Reviewing a nanobody against a Pedobacter cyclic nucleotide-binding protein

The target is a cyclic nucleotide-binding protein from Pedobacter.

Target sequence: MKITETDSRKTRLESILRNEIIPKLEAIMGPIKESCIETLMENCKLKAVIKDQYIEEGGSFEDGNMHYLHSGIARSCYYDPDIDKPIISRIWKKQEVMFDVNSFVNSGIRTEAIQMLEDGELISISYYSLKHILETYPKMLLLLLYLQAEREKHNKFYQHLLKLTVEERVRLYLNDNPTLCNRINKDCIALHLGISRSKFSSAYTLYKQQKDAQTA

Starting nanobody, numbered sequentially along the chain: EVQLLESGGGLVQPGGSLRLSCAASGFLIEYNDMSWVRQAPGKGPEWVSGINSVGDKTYYADSVKGRFTISRDNSKNTLYLQMNSLRAEDTAVYYCAKPEGFPFSVDAAYRGQGTLVTVSS

In silico complex, binder last:
């Protein structure tokens, strides 16, 4: 018997939801009704995505989505005309939820794009469907509180990084994110950390030398 | 260099108490969820407890609920596990971990060398 790609994709979506996402949600909010899980399966879409693909663009509320990054790395970015290059506000890693809580809650304009930095896989839900789920299963509002707390944690870490010297900023960031340098362009990391390519390169060389020496 | 250095293990009688400490360096626990994982002799690793970065949400395996308390002191970059009413089945090497993803699984981006807890009469 042949299994079509549509059936395989639906089976894979269900597996990821039940084995990865639902346990996370239950840790946040307690047991989740089977009817809620079924509604998530009906409204979530599994998407294969490729490096450099834009998965979110700035725009209206109705075009917004929440994305679970099952695999791959992505960046949030916007254009600053004074700098004439992208500003990278966040680098997203696997198992993170890419979601702008403020635009969703306030029905506001989304101002940043999200771009893949390597091939990956997403589970996505539209703002419309998410709103419906939250109205039907109000306990799911605890997800929004959790995501806002995670955003605050990342923002506090980033604010701390900006107070450090370039060498300490690079060291702390790379220690906190041990796989990124081997997977994404170092120019992207330098932009995210708000330092020039040449200063990042120098700090990275020092970081590698210290790590190879295993610090006496 | 990232290090997690556990201490406070030892030999204790059933019903006794121990307090484990984990000194972290090379990263700031303040911005990270943290966890404890244990491994009994001849067995696979078992998640014990987790705590979010602020410290206001704590998680426990059913086997230790009500007996163990996880805590953190972000100003000292240190994680703690208070273990009360210890039982023979708590005998294990206890590891402090920076989890890979959730603070309630055995997956870790970093974990320490561990500290041995032996509960025996």
């Amino acid at each position: 018997m042949k299994i079509t790609e549509t059936d395989s994709r639906k089976t894979r979506l269900e597996s990821i939801l039940r084995n990865e996402i639902i346990p996370k949600l239950e840790a946040i909010m307690g047991p989740i009704k089977e009817s809620c899980i079924e509604t998530l399966m009906e409204n979530c879409k599994l998407k294969a995505v490729i490096k450099d693909q834009y998965i979110e663009e700035g725009g209206s509320f109705e075009d917004g989505n929440m994305h679970y990054l099952h695999s791959g790395i992505a960046r949030s970015c916007y254009y600053d005309p004074d700098i004439d290059k992208p500003i990278i506000s966040r680098i997203w890693k696997k198992q993170e939820v890419m979601f702008d809580v403020n635009s969703f809650v306030n029905s506001g304009i989304r101002t940043e794009a999200i771009q893949m930095l390597e091939d990956g896989e997403l589970i996505s839900i539209s703002y419309y469907s998410l709103k419906h789920i939250l109205e039907t299963y109000p306990k799911m509002l605890l997800l929004l509180l959790y995501l806002q707390a995670e955003r605050e944690k990342h923002n506090k870490f980033y604010q701390h990084l900006l107070k450090l010297t370039v060498e300490e900023r690079v060291r702390l960031y790379l220690n906190d994110n041990p796989t990124l340098c081997n997977r994404i362009n170092k120019d992207c990391i330098a932009l995210h950390l708000g330092i020039s390519r040449s200063k990042f390169s120098s700090a990275y060389t020092l970081y590698k030398q210290q790590k190879d020496a295993q610090t006496a | 260099e990232v290090q997690l250095l556990e201490s406070g293990g030892g030999l204790v009688q059933p019903g006794g108490s121990l307090r484990l400490s984990c000194a972290a360096s090379g990263f700031l626990i303040e911005y990270n969820d943290m966890s404890w994982v244990r491994q009994a002799p001849g067995k696979g690793p078992e998640w014990v407890s987790g705590i979010n970065s602020v410290g206001d949400k704590t998680y426990y395996a059913d086997s230790v609920k009500g007996r163990f308390t996880i805590s953190r002191d972000n100003s000292k970059n240190t994680l703690y596990l208070q273990m009360n009413s210890l039982r023979a089945e708590d005998t294990a090497v206890y590891y402090c971990a920076k989890p890979e993803g959730f603070p309630f699984s055995v997956d870790a981006a970093y974990r320490g060398q561990g500290t041995l807890v032996t509960v025996s009469s």

Every structure and binding effect described here is a computational prediction, not a measurement.

The first mutant carries G101F in the binder's CDR3, where Gly101 only grazes target Gln95. The short version: likely much worse binding than the starting design, which remains the reference. No reliable binding pose emerges. The loop may need glycine's flexibility, or it may lack room for a ring.

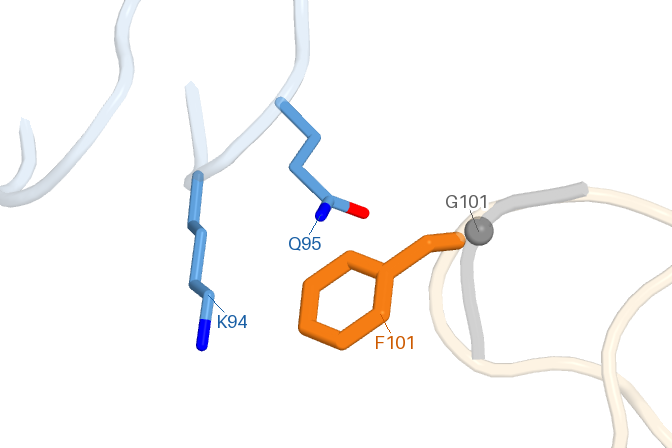
G101F beside target Lys94 and Gln95, with the old residue gray, the new one orange and target residues blue. Each close-up shows one of several predicted models, with close polar atoms joined by dashes; a bond that most other predictions lack is treated as absent in the text.

F102W changes the neighboring CDR3 residue, Phe102, which rests on target Lys24. The result is predicted to bind more tightly and becomes the reference. Trp102 keeps that contact, adds target Ile28, Gln95 and Tyr146, and hydrogen-bonds to the Gln95 backbone. The indole probably fills this site better, and it offers an NH donor that phenylalanine's ring lacks.

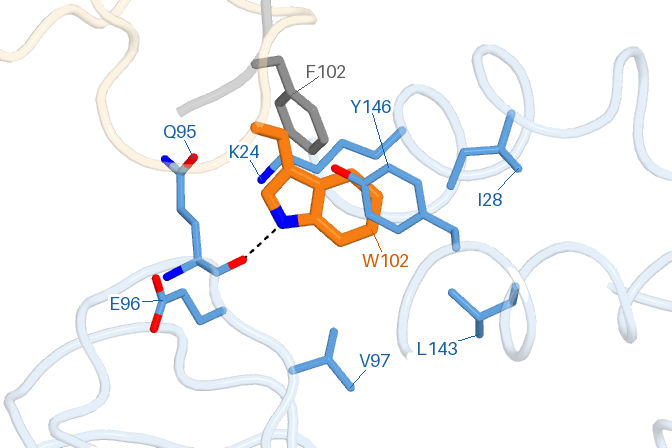
F102W among target Lys24, Ile28, Gln95 and Tyr146.

A109E replaces a CDR3 alanine that just brushes target Pro178: likely a better binder than the reference, and the change is carried forward. Glu109 lies against Pro178 and forms a salt bridge with target Lys93. Binder Glu100 also gains a bridge to target Lys94, although binder Lys98 now sits near the like-charged Lys93. An acid plausibly suits this lysine-bearing target loop.

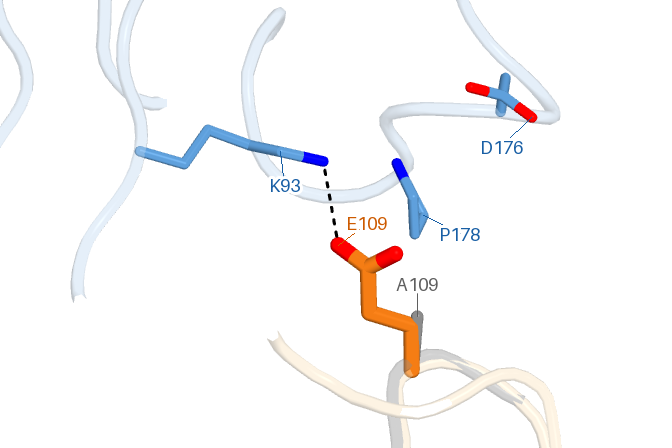
A109E with target Lys93, Asp176 and Pro178.

Y110H alters CDR3 Tyr110, which lies against target Asn175 and Pro178 and hydrogen-bonds to the Asn175 backbone. Our model estimates that it greatly diminishes binding. His110 keeps the hydrogen bond and the Pro178 contact but loses the packing against Asn175. Tyrosine's larger ring may matter, though so modest a difference hardly explains the size of the drop.

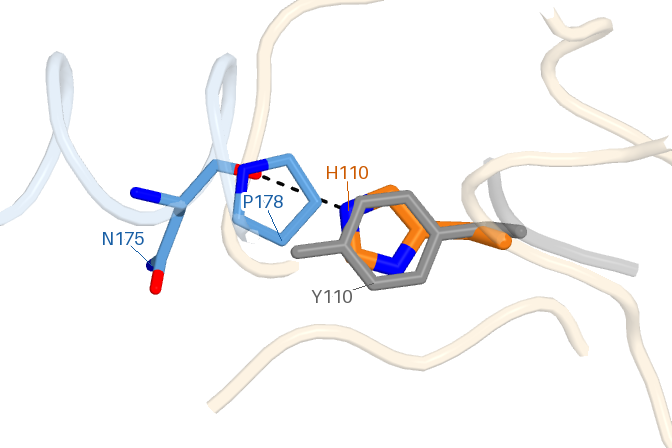
Y110H with target Asn175 and Pro178.

G101F returns, now alongside Trp102 and Glu109, again replacing the glycine that grazes target Gln95. In short, binding is likely worse. This time Phe101 settles against target Lys93, Lys94 and Gln95, but binder Glu100 loses its packing against Lys94, and binder Phe104 leaves target Ile28. The ring seems to win contacts at its neighbors' expense.

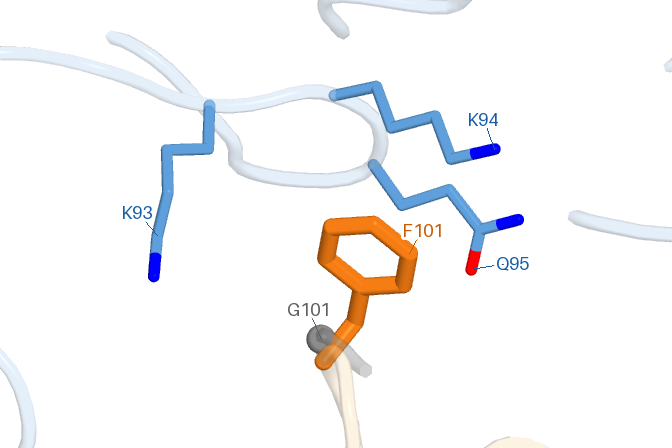
G101F with target Lys93, Lys94 and Gln95.

Next under evaluation is F27M in CDR1, where Phe27 makes only glancing contact with target Leu172 and Asp176. The mutant is predicted to bind far more loosely than the reference. Met27 skims Leu172 alone, binder Lys98 trades packing against Asp176 for a salt bridge, and binder Phe104 loses target Ile28. These contacts leave the large loss unclear; the ring may support the binder's own loop shape.

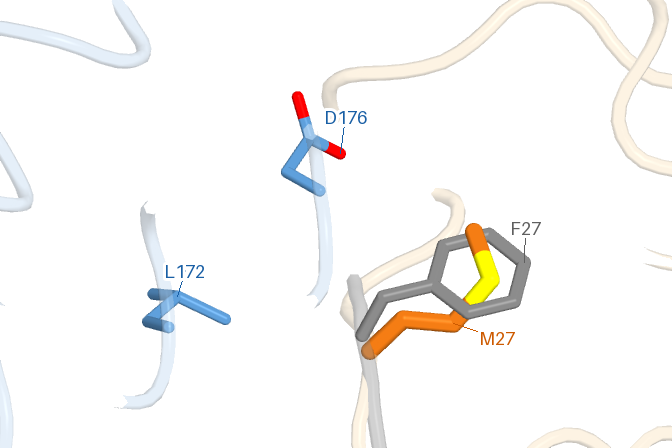
F27M near target Leu172 and Asp176.

Y31W enlarges CDR1 Tyr31, which sits against target Lys156, Phe157 and His160: likely a much poorer binder than the reference. Trp31 touches the same residues, while binder Leu28 loses His160. The bulkier ring may disturb how CDR1 fits this helix, although the contacts show little else.

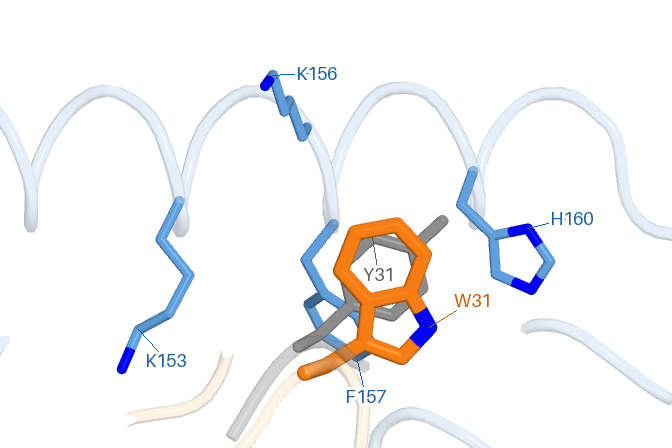
Y31W with target Lys153, Lys156, Phe157 and His160.

Y31E and K98Y come together. Binder Tyr31 occupies that same helical patch, while CDR3 Lys98 touches target Asp176, hydrogen-bonds to its backbone and lies near target Lys93. The model estimates that the pair sharply weakens binding. It finds no dependable pose, and neither change can be blamed alone. Losing the ring at 31 or the hydrogen bond at 98 could each be costly.

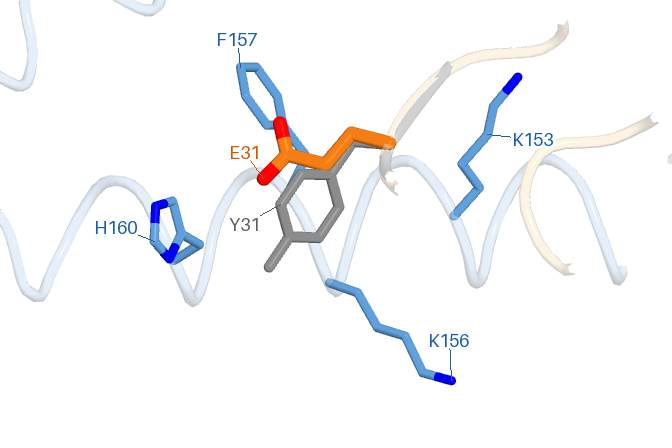
Y31E, overlaid on the reference pose, with target Lys156, Phe157 and His160.

Y31R, on its own, swaps the binder tyrosine lying against target Lys156, Phe157 and His160 for arginine. The short version is likely far worse binding. The mutant cannot be placed with confidence. Target Lys153 and Lys156 may repel the positive charge, but the tryptophan result suggests that tyrosine's particular shape matters too.

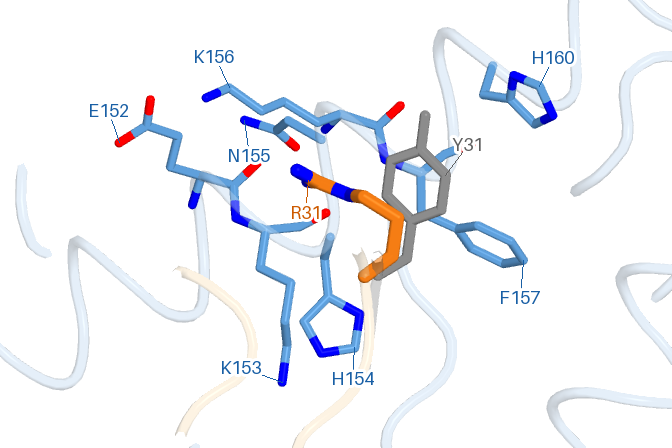
Y31R, overlaid on the reference pose, with target Lys153, Lys156, Phe157 and His160.

L28D and Y110N are evaluated as a pair. CDR1 Leu28 contacts target His160 and Leu172, and binder Tyr110 engages target Asn175 and Pro178. The resulting nanobody is predicted to be a much looser binder than the reference. No trustworthy complex emerges. Both changes replace packing surface with short polar groups, a plausible cause, but their effects cannot be separated.

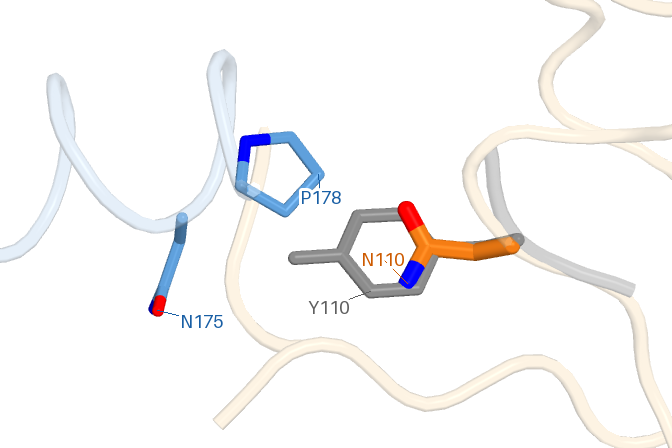
Y110N, overlaid on the reference pose, with target Asn175 and Pro178.

G26D adds a side chain to CDR1 Gly26, whose backbone hydrogen-bonds to target Asn175: likely a poorer binder than the reference. Asp26 keeps that bond and gains a salt bridge with target Arg171, while binder Lys98 loses its packing against target Asp176. Perhaps the bridge cannot repay the strain on a backbone shape that suits glycine.

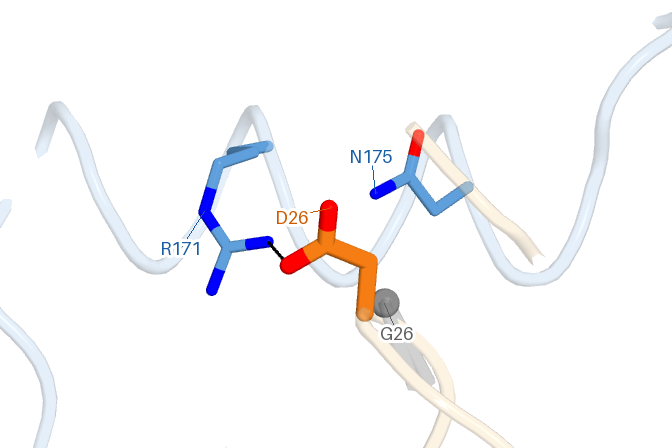
G26D with target Arg171 and Asn175.

W102F restores the original phenylalanine in place of binder Trp102, which contacts target Lys24, Ile28, Gln95 and Tyr146. Our model estimates that this diminishes binding. Phe102 retains only Lys24 and Tyr146, and the hydrogen bond to the Gln95 backbone disappears. This supports the inference that tryptophan's reach and donor group suit the site.

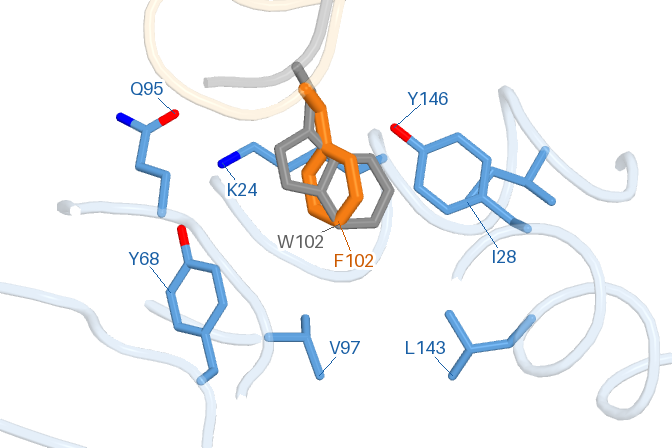
W102F among target Lys24, Ile28, Tyr68, Gln95 and Tyr146.

F104D puts an acid in place of CDR3 Phe104, which covers target Lys24, Ala27 and Ile28. In brief, binding is likely worse. Asp104 makes no lasting contact, probably because a short charged group matches this largely nonpolar surface poorly. Elsewhere, binder Asn52 and Val54 reach target Tyr146, binder Tyr31 trades target His160 for Lys153, and binder Asp33 loses both its bridge to Lys153 and its proximity to target Glu150.

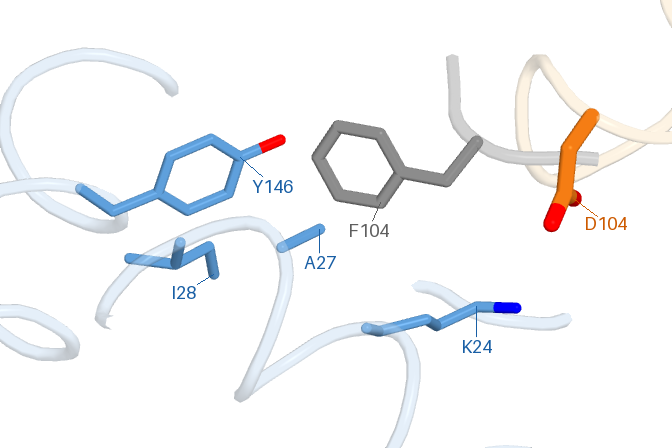
F104D with target Lys24, Ala27, Ile28 and Tyr146.

D33N and G101F are evaluated together. CDR1 Asp33 forms a salt bridge with target Lys153 while sitting near the like-charged target Glu150, and binder Gly101 skims target Gln95. The mutant is predicted to bind far more loosely than the reference, and no credible pose emerges. Phe101 is unfavorable in both mutants where it is the only change, so it may again be straining CDR3. The effect of neutralizing Asp33 cannot be read from this pair.

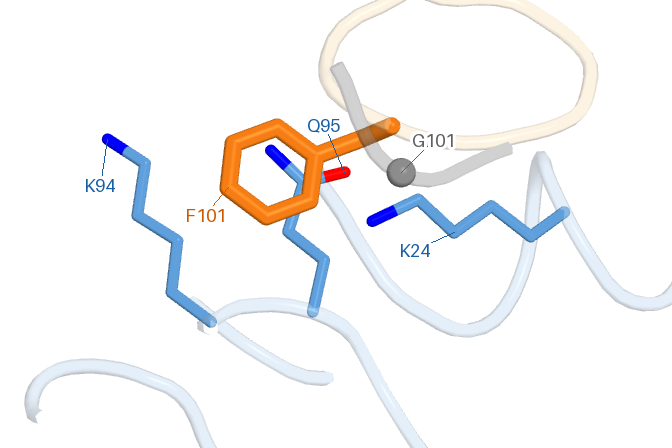
G101F, overlaid on the reference pose, with target Lys24, Lys94 and Gln95.

N52L and Y59E both fall in CDR2, where Asn52 has no consistent target contact and Tyr59 rests on target Ala27. The mutant is likely a better binder and becomes the reference. Leu52 lies against target Lys24 and Tyr146, and Glu59 keeps Ala27. Binder Val54 gains Tyr146, and the backbone of binder Ser53 hydrogen-bonds to target Lys153. Binder Tyr31 and Asp33 shift their contacts as they do with F104D, so that shift alone does not ensure a gain. Added nonpolar packing may be the reason, but neither change is tested alone.

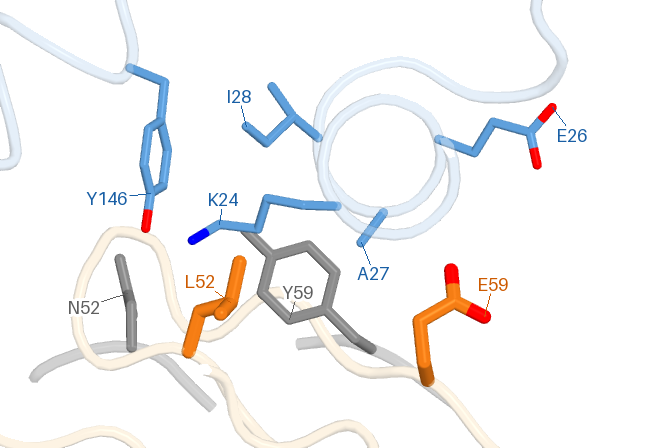
N52L and Y59E with target Lys24, Ala27 and Tyr146.

The best design overall carries N52L, Y59E, F102W and A109E. It is predicted to bind far better than the starting nanobody, and its interface is modelled with confidence.

Final nanobody: EVQLLESGGGLVQPGGSLRLSCAASGFLIEYNDMSWVRQAPGKGPEWVSGILSVGDKTEYADSVKGRFTISRDNSKNTLYLQMNSLRAEDTAVYYCAKPEGWPFSVDAEYRGQGTLVTVSS

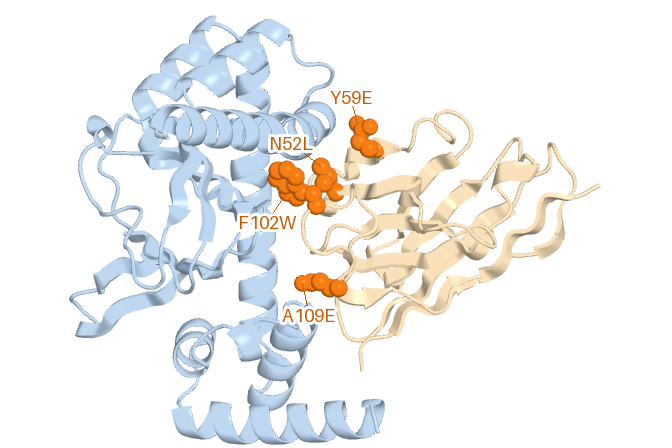
The whole final complex, with the target pale blue, the binder pale orange and the side chains that differ from the start as orange spheres.

The predictions favor a binder that meets this target with aromatic side chains of particular shapes. The clearest case is tryptophan at binder position 102, preferred to phenylalanine in both directions of the swap. In the final complex it lies among target Glu20, Ile21, Lys24, Tyr68 and Gln95 and hydrogen-bonds to the Gln95 backbone. The model also prefers to keep binder Phe104 on target Lys24 and Ala27, binder Tyr110 on target Asn175 and Pro178, and binder Tyr31 on target Lys153, Lys156 and Phe157.

Around these rings, the predictions favor glutamate at binder position 109, near the target's Lys93 and Lys94 loop. Its own salt bridge is absent from the final complex, while the one from binder Glu100 to Lys94 persists. In CDR2, Leu52 and Glu59 are favored as a pair, with the leucine and binder Val54 covering target Tyr146. Binder Leu28 and Lys98 are reasonable to keep, though neither is changed in isolation.

The predictions argue against a ring at binder position 101, an acid at 26 or 104, tryptophan or arginine at 31, and histidine at 110. They also favor leaving binder Phe27 in place, even though it hardly meets the target. A new contact is no guarantee of a predicted gain here, and residues that may set the shape of CDR1 and CDR3 deserve as much care as those that press against the target.